# Reading the interface between a minibinder and a bacterial PIN domain

This site on a bacterial PIN domain-containing protein poses a mixed chemical problem. Nonpolar side chains lie among charged ones and beside loops with exposed backbone groups. A binder, here a helical minibinder of 65 residues, has to cover the greasy surface while compensating the polar groups that it takes away from water.

Target sequence: MRLLLDTHFAFWWQTGDPRVTDEVRHLVEAAGEVLVSRVSLWELTIKAGLGKIRIDLPVFAEQVEAMGFAWLPIENAHILKLADLPAFDDHRDPFDRLLVTQSLSEPLILLTVDRKLARYGSTIRVI

Starting binder sequence: MSEAERRREKRVRIKAAIEVLEAQKARRRRAAESGDEEDLEDVDPINSQRRRLRDINELAARRLQ

The two are predicted to dock like this:
């Protein structure tokens, strides 16, 4: 099983947030590979620049591989898949939508707390 | 480094990360039970982040040697 962490889990994991539950830790330990997308690094840089979160971005970037995770680059196929992704009025977040297309394209199981993402396909695991 | 060695290192690091997270959770629980939450220095999330990176690298290095 190959997991893709959404931006929330990537952030919470790195900051030691208790919202990383025993269930999430078990899934990560059992997975053959755990990935963090460059999309999530991009989103976090924006949020940090806006003052919405406090994070050491260079440490976050180093910690991905230190924790045994791998980077998922953004590829043309991920971006082009957006043209086929359904549009919903109550979900327009461009970062979430790109994570979803990465999940559908590779495929990867996208771990998320956002129930709204489940509508996009069977690779979305709401936890 | 061979692919098998790379996979082993990744598994060691995931387990180290989980151990560091579990140790942090246990310390917070004990501090809450004793009323010493202020002694758990979670005031600065960046310092916690740096400490966690250091702890993970240290633990993984011990297990990879």

Every structure described here, and every gain, loss or tie in binding, is computed rather than measured. Each variant is built on the best design so far and compared with it.

## Helices 1 and 3 across the target's surface

Once p.Leu21Pro/p.Leu53Glu is made, the predicted interaction with the target is severely undermined. In the starting binder, Leu21 of helix 1 rests against target Trp13 and Gly16, and Leu53 of helix 3 against target Val59, Glu62 and Gln63. The variant cannot be placed reliably, so its contacts are unknown. Proline may disrupt the helix and glutamate may repel target Glu62, but their effects cannot be separated.

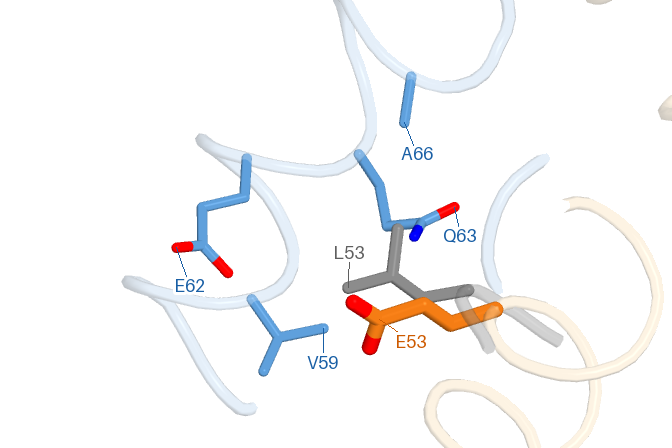
The p.Leu53Glu site, with the old side chain in gray, the new one in orange, and target Val59, Glu62, Gln63 and Ala66 in blue. The close-ups each come from a single predicted structure, whose polar contacts are dashed; the text goes by what most predictions agree on, which may be fewer bonds.

Computed against the starting design, p.Arg13Glu is strongly negative for binding. Arg13, on binder helix 1, hydrogen-bonds to the backbone of target Ala66 and lies along Ala66, Met67 and Gly68. Glutamate still touches Met67 and Gly68 but loses Ala66. It cannot donate a hydrogen bond to a backbone carbonyl, which plausibly explains the loss.

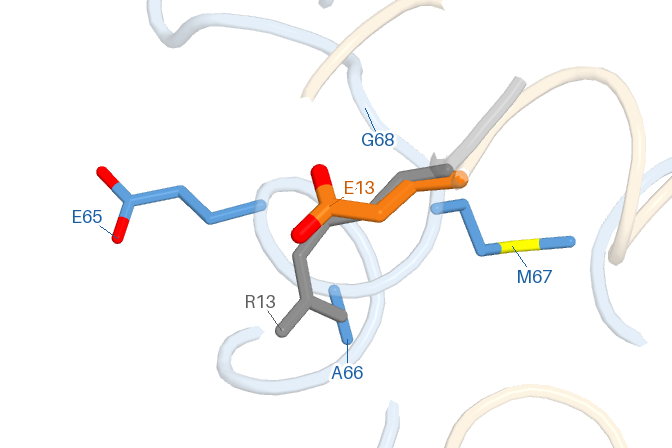
The p.Arg13Glu site with target Glu65, Ala66, Met67 and Gly68.

With p.Arg13Phe present, the binder's hold is expected to loosen greatly. The ring covers target Ala66 and Met67, but arginine's hydrogen bond is again missing, and binder Ala17 shifts from target Met67 to Trp13. Since acidic and aromatic replacements both fare badly, position 13 probably needs a hydrogen-bond donor as well as bulk.

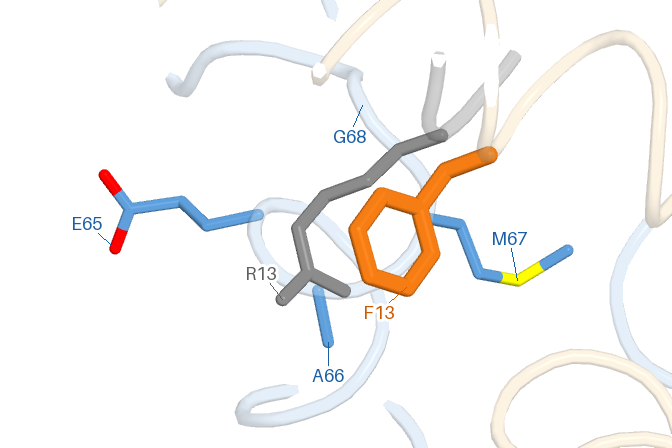
The p.Arg13Phe site with target Glu65, Ala66, Met67 and Gly68.

The mutation p.Asn57Tyr is a predicted regression from the starting design. Asn57, on binder helix 3, only grazes target Ala66, whereas tyrosine leans on Ala66 and Glu62 and hydrogen-bonds to the latter. Meanwhile, binder Arg13 loses its bond to the Ala66 backbone, which may cost more than the new contacts return. None of the mutations up to here is kept.

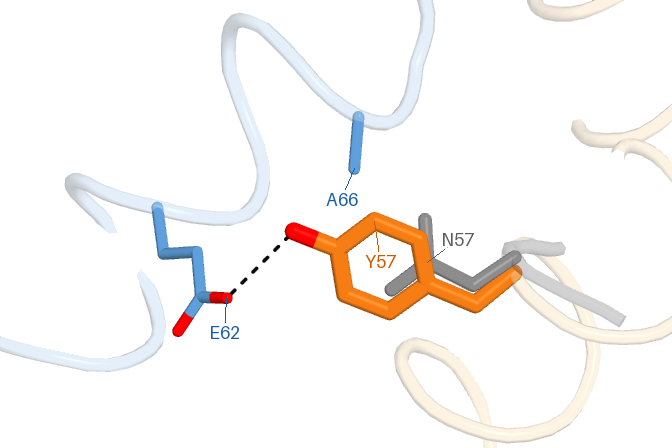
The p.Asn57Tyr site with target Glu62 and Ala66.

For the p.Ile14Lys/p.Lys25Asn variant, the modelled strength of binding grows, making it the best design so far. On binder helix 1, Ile14 contacts target Val28, Gly68 and Phe69. Lysine lies against Val28, Glu29 and Phe69, retains the main-chain bond to Met67, and adds hydrogen bonds to the backbone of Val28, Glu29 and Ala31. Its amino group seems well suited to the carbonyls left exposed where a target helix ends.

Further along the binder, Lys25 sits near the like charge of target Arg25, while Asn25 only skims Gly16 and Arg25. Either change could help, and both are carried forward.

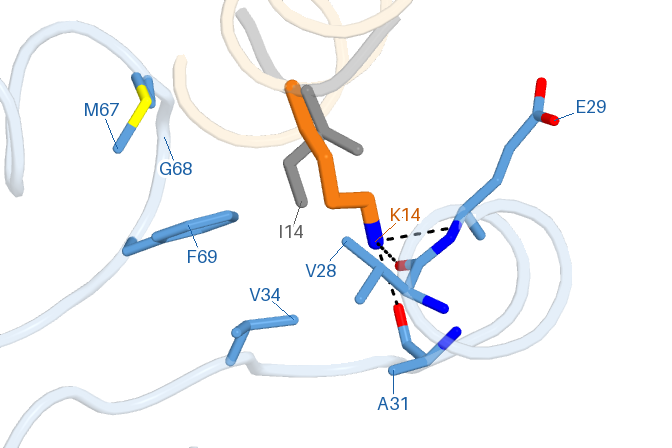
The p.Ile14Lys site with target Val28, Glu29, Ala31, Met67 and Phe69.

## Around target Asp56 and Gly68

Compared with the best design so far, p.Gln49Ser is predicted to preserve affinity. Gln49, on binder helix 3, touches target Ile55 and Asp56 and bonds to the Asp56 backbone. The shorter serine hardly reaches the target, suggesting that these contacts bring little net benefit. Gln49 stays.

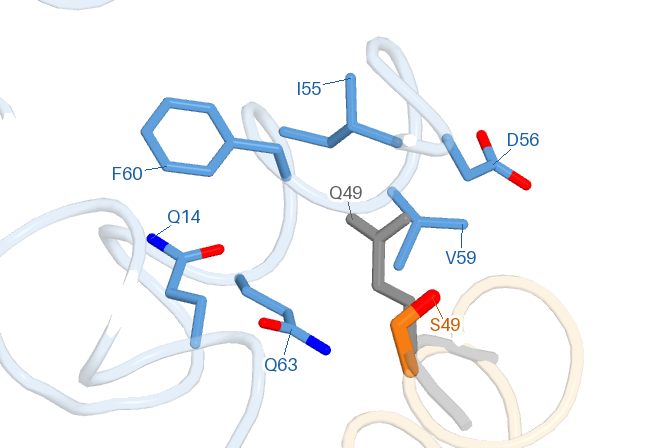
The p.Gln49Ser site with target Gln14, Ile55, Asp56, Val59 and Gln63.

Once p.Arg50Val is made, the computed interaction remains about as strong. Binder Arg50, also on helix 3, forms a salt bridge with target Asp56, whereas valine merely brushes Val59. An ion pair can be worth little when water solvates both partners well, as may be the case here. The mutation is not adopted.

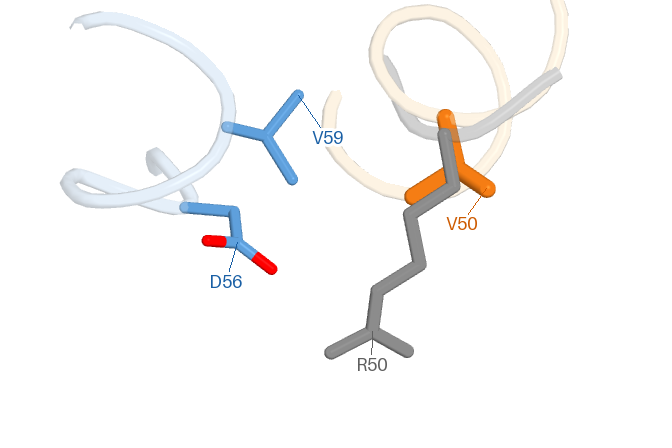
The p.Arg50Val site with target Asp56 and Val59.

Computed against the best design so far, p.Lys10Arg is flat for binding. Either side chain reaches from binder helix 1 to target Gly68, although binder Arg13 loses contact with target Met67 in the variant. One long cation apparently serves as well as the other, and Lys10 remains.

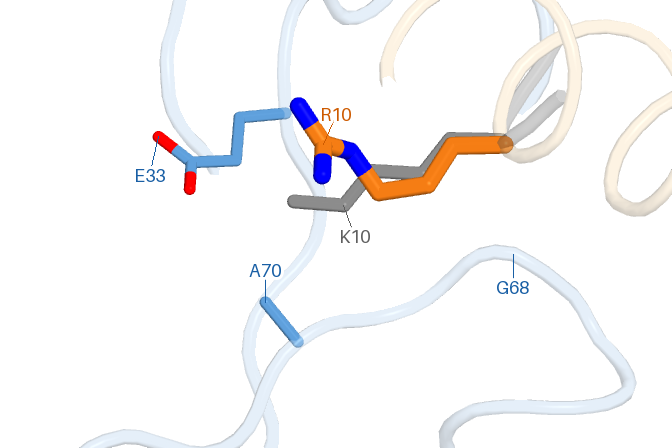
The p.Lys10Arg site with target Glu33, Gly68 and Ala70.

## The target surface from Trp13 to Arg25

Provided p.Arg52Met is present, the binder's hold is predicted to tighten, and the mutation is carried forward. Arg52, on binder helix 3, hydrogen-bonds to the backbone of target Gln14 and Thr15. Methionine instead nestles against those residues, perhaps covering them without the cost of partly burying a charge. Helix 1 gains contacts too: binder Gln24 and Asn25 engage target Gly16, and binder Arg28 meets target Pro18.

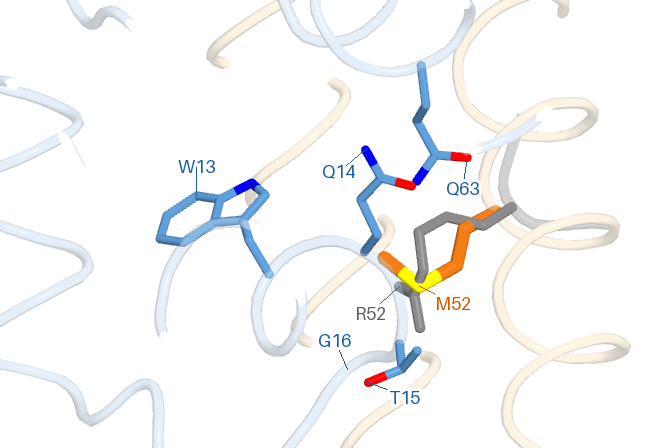
The p.Arg52Met site with target Trp13, Gln14, Thr15 and Gly16.

The mutation p.Glu22Asp brings essentially no predicted change from the best design so far. Both acids, on binder helix 1, lie against target Arg25 and form a salt bridge with it, so the pairing seems to tolerate a shorter side chain. Glu22 is retained.

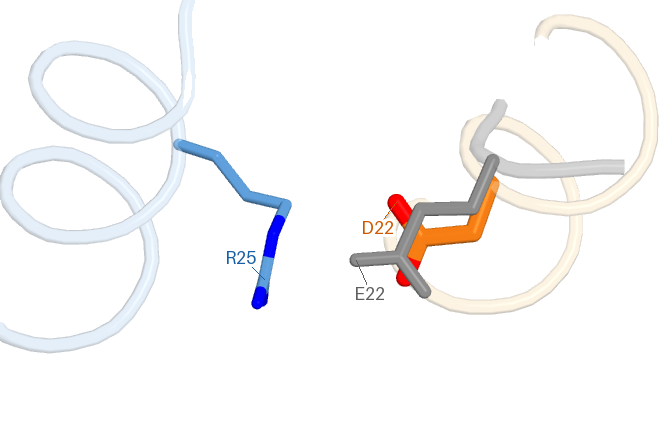
The p.Glu22Asp site with target Arg25.

For the p.Gln49Arg variant, predicted binding strength shrinks sharply. In the current design, binder Gln49 bonds to target Gln14 and the Asp56 backbone. Arginine keeps a bond to Gln14 but leaves Asp56, spreading over Gln14, Thr15, Ile55 and Val59, while binder Leu21 and Glu22 lose their packing against target Arg25. Since serine is tolerated, added bulk or charge is a likelier cause than the lost bond. Gln49 stays.

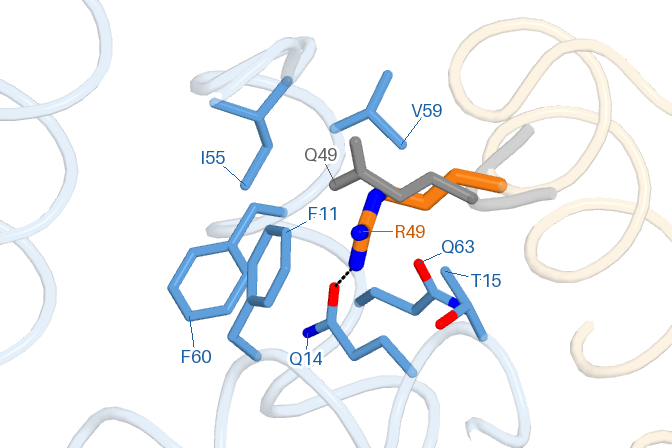
The p.Gln49Arg site with target Gln14, Thr15, Ile55 and Val59.

Compared with the best design so far, p.Leu21Gly/p.Met52Glu is predicted to reduce affinity greatly. Binder Leu21 covers target Trp13, Val20 and Arg25, and binder Met52 covers target Gln14 and Thr15. Their replacements make only glancing contact, and the salt bridge from binder Glu22 to target Arg25 disappears. Lost nonpolar packing is a reasonable explanation, though neither mutation can be blamed alone. Both are dropped.

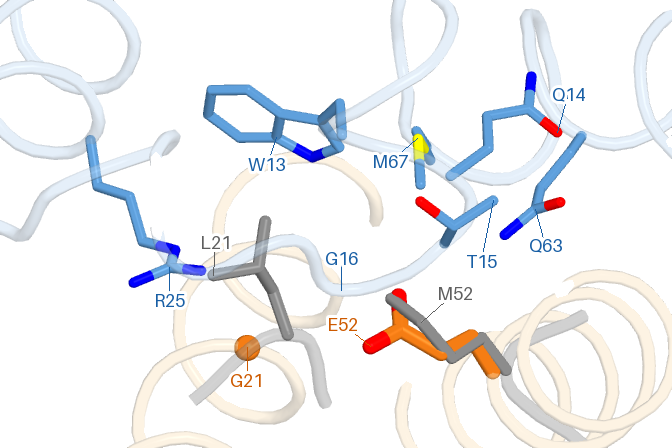
The p.Leu21Gly/p.Met52Glu sites with target Trp13, Gln14, Thr15, Gly16 and Arg25.

Once p.Ala17Tyr is made, the modelled interaction is much weaker. Ala17, on binder helix 1, sits against target Met67. Tyrosine keeps that contact, reaches Trp13 and bonds to its backbone, but binder Leu21 loses target Trp13 and binder Ile18 loses target Glu29. The large ring probably displaces its neighbours, and alanine is retained.

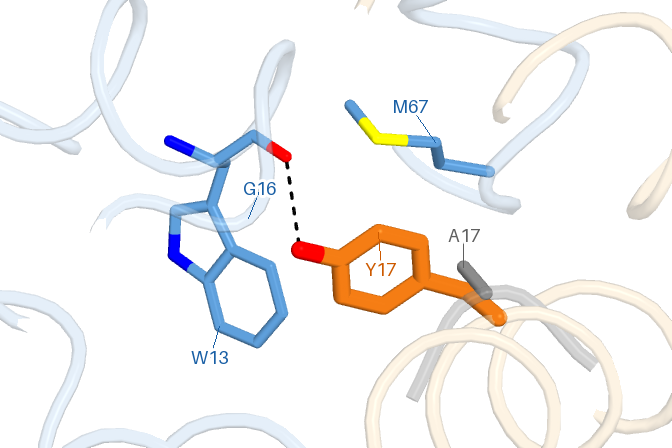
The p.Ala17Tyr site with target Trp13, Gly16 and Met67.

## Target loops facing helix 1

Computed against the best design so far, p.Lys10Ser is neutral for binding and is not kept. Binder Lys10 rests on target Gly68, whereas serine hydrogen-bonds to that residue's backbone. Nearby, binder Lys14 gains contact with target Gly68 but loses packing against Val28 and Glu29, so the changes may cancel.

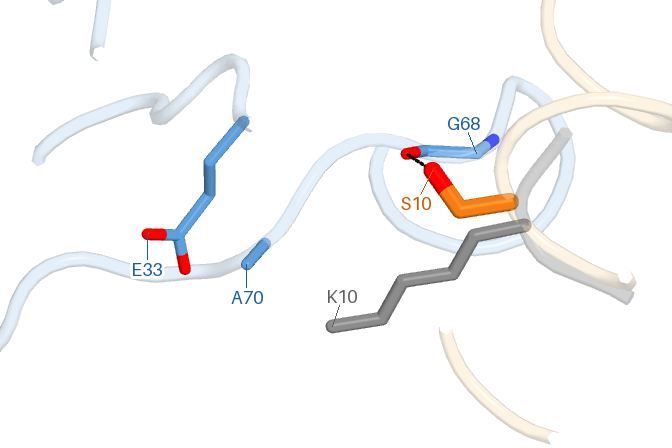
The p.Lys10Ser site with target Glu33, Gly68 and Ala70.

With p.Asn25Leu/p.Glu38Asp present, the binder's grip is expected to stay about the same. Leucine keeps binder Asn25's contact with target Pro18 but gives up its bond to the Gly16 backbone. Binder Leu21 and Met52 now touch that glycine, possibly compensating. Position 38, on binder helix 2, has no lasting target contact with either acid. Neither mutation is adopted.

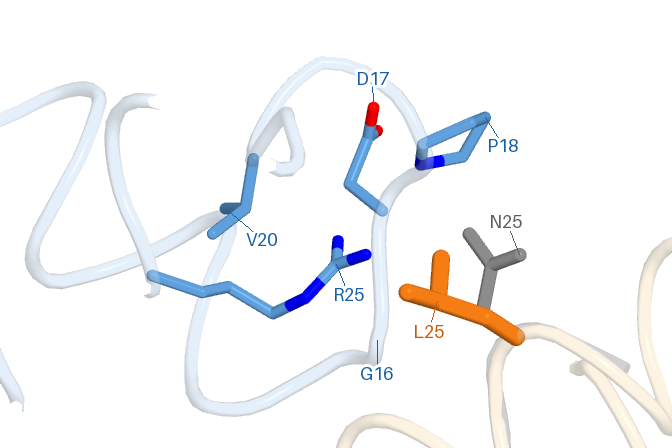
The p.Asn25Leu site with target Gly16, Asp17, Pro18, Val20 and Arg25.

The mutation p.Asn25Lys is a predicted improvement on the best design so far and is carried forward. Binder Asn25 bonds to target Gly16 and touches Pro18. Lysine lies along both, hydrogen-bonds to the Val20 backbone and forms a salt bridge with Asp22, so its reach and charge probably both contribute. This restores the starting residue, which makes none of these contacts in the starting model: what a side chain does can depend on the rest of the design.

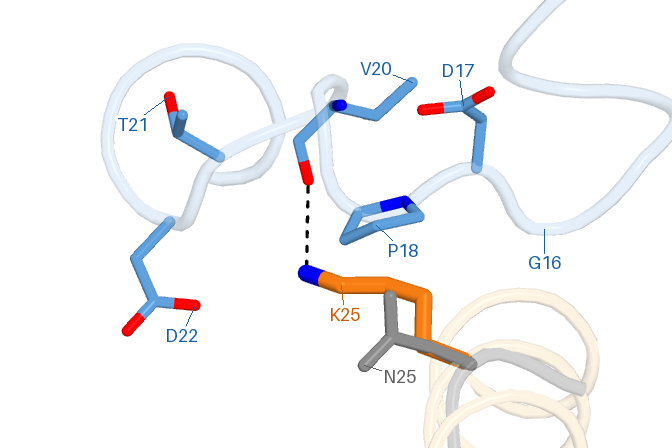
The p.Asn25Lys site with target Gly16, Pro18, Val20 and Asp22.

## Around target Thr15, Asp56 and Met67

For the p.Met52Arg variant, computed binding strength falls steeply. Binder Met52 lies over target Gln14, Thr15 and Gly16. Arginine recovers its bonds to the Gln14 and Thr15 backbone, but binder Gln24 and Lys25 lose their packing against target Gly16. The exchange favors methionine in both directions, suggesting that a close fit here outweighs those hydrogen bonds. Met52 stays.

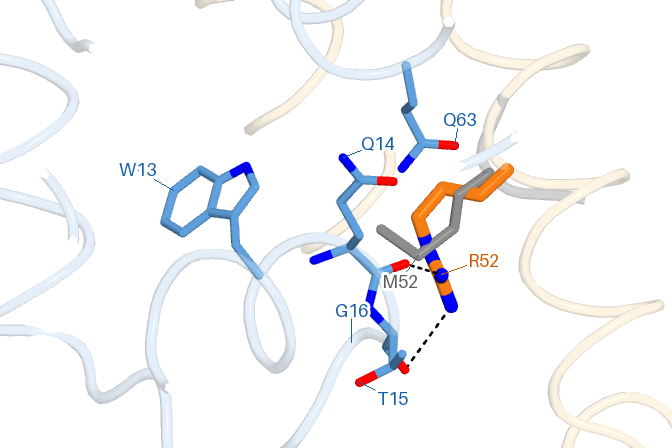
The p.Met52Arg site with target Trp13, Gln14, Thr15 and Gly16.

Compared with the best design so far, p.Ala17Met/p.Arg50Tyr is predicted to reduce affinity and is not kept. Where binder Ala17 touches only target Met67, methionine also reaches Trp13 and Phe69. Tyrosine replaces binder Arg50's salt bridge to target Asp56 with a hydrogen bond, and leans on Asp56 and Val59. Binder Lys14 loses its main-chain bond to target Met67 and its contact with Phe69. Crowding at position 17 would fit the p.Ala17Tyr result, but this variant does not isolate it.

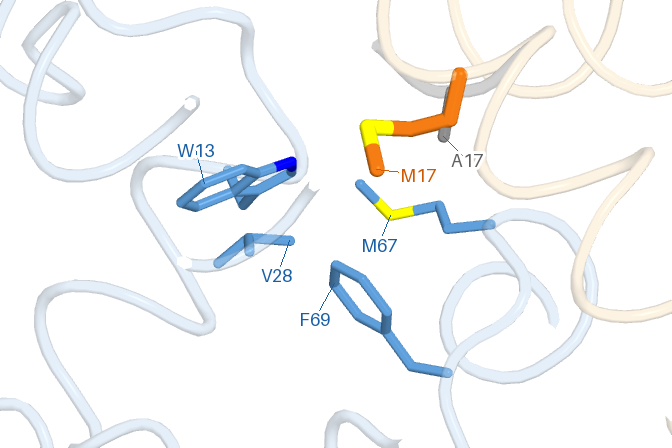
The p.Ala17Met site with target Trp13, Val28, Met67 and Phe69.

## The whole interface

The best design overall differs from the start by p.Ile14Lys/p.Arg52Met, since position 25 has returned to lysine. It is predicted to bind far better than the start, and its interface is modelled with confidence.

Final binder sequence: MSEAERRREKRVRKKAAIEVLEAQKARRRRAAESGDEEDLEDVDPINSQRRMLRDINELAARRLQ

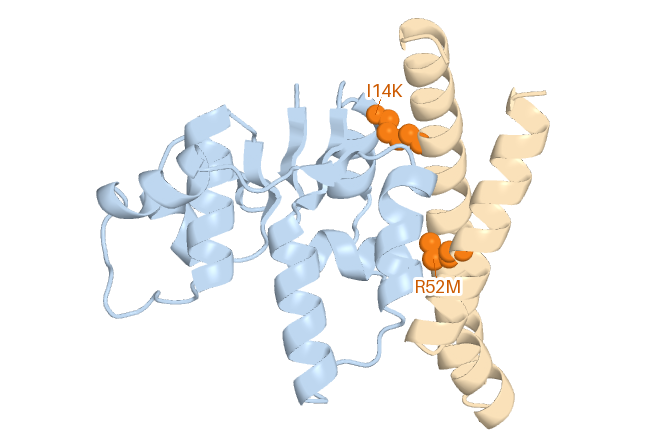
The final complex, with the target in pale blue, the binder in pale orange, and the side chains changed by p.Ile14Lys/p.Arg52Met as orange spheres.

The predictions favor long hydrogen-bond donors on binder helix 1 that reach the target's backbone: Arg13 to target Ala66, Lys14 to target Val28, Glu29 and Ala31, and Lys25 to target Val20, with a salt bridge to Asp22. Lysine at position 14 is never tested alone, so its support is less direct. Between these donors, a small Ala17 and nonpolar Ile18 and Leu21 cover the surface around target Met67 and Trp13. On helix 3, the favored design lays Met52 over target Gln14 to Gly16 and keeps Leu53 against target Val59.

Binder positions 10, 22 and 50 appear more forgiving, and position 49 accepts serine. The predictions argue against glutamate or phenylalanine at 13, bulk at 17, arginine at 49 or 52, and tyrosine at 57. On the evidence of paired mutations, they also disfavor helix-breaking residues at 21 and acids at 52 or 53. An added contact is best judged by what happens to the contacts around it.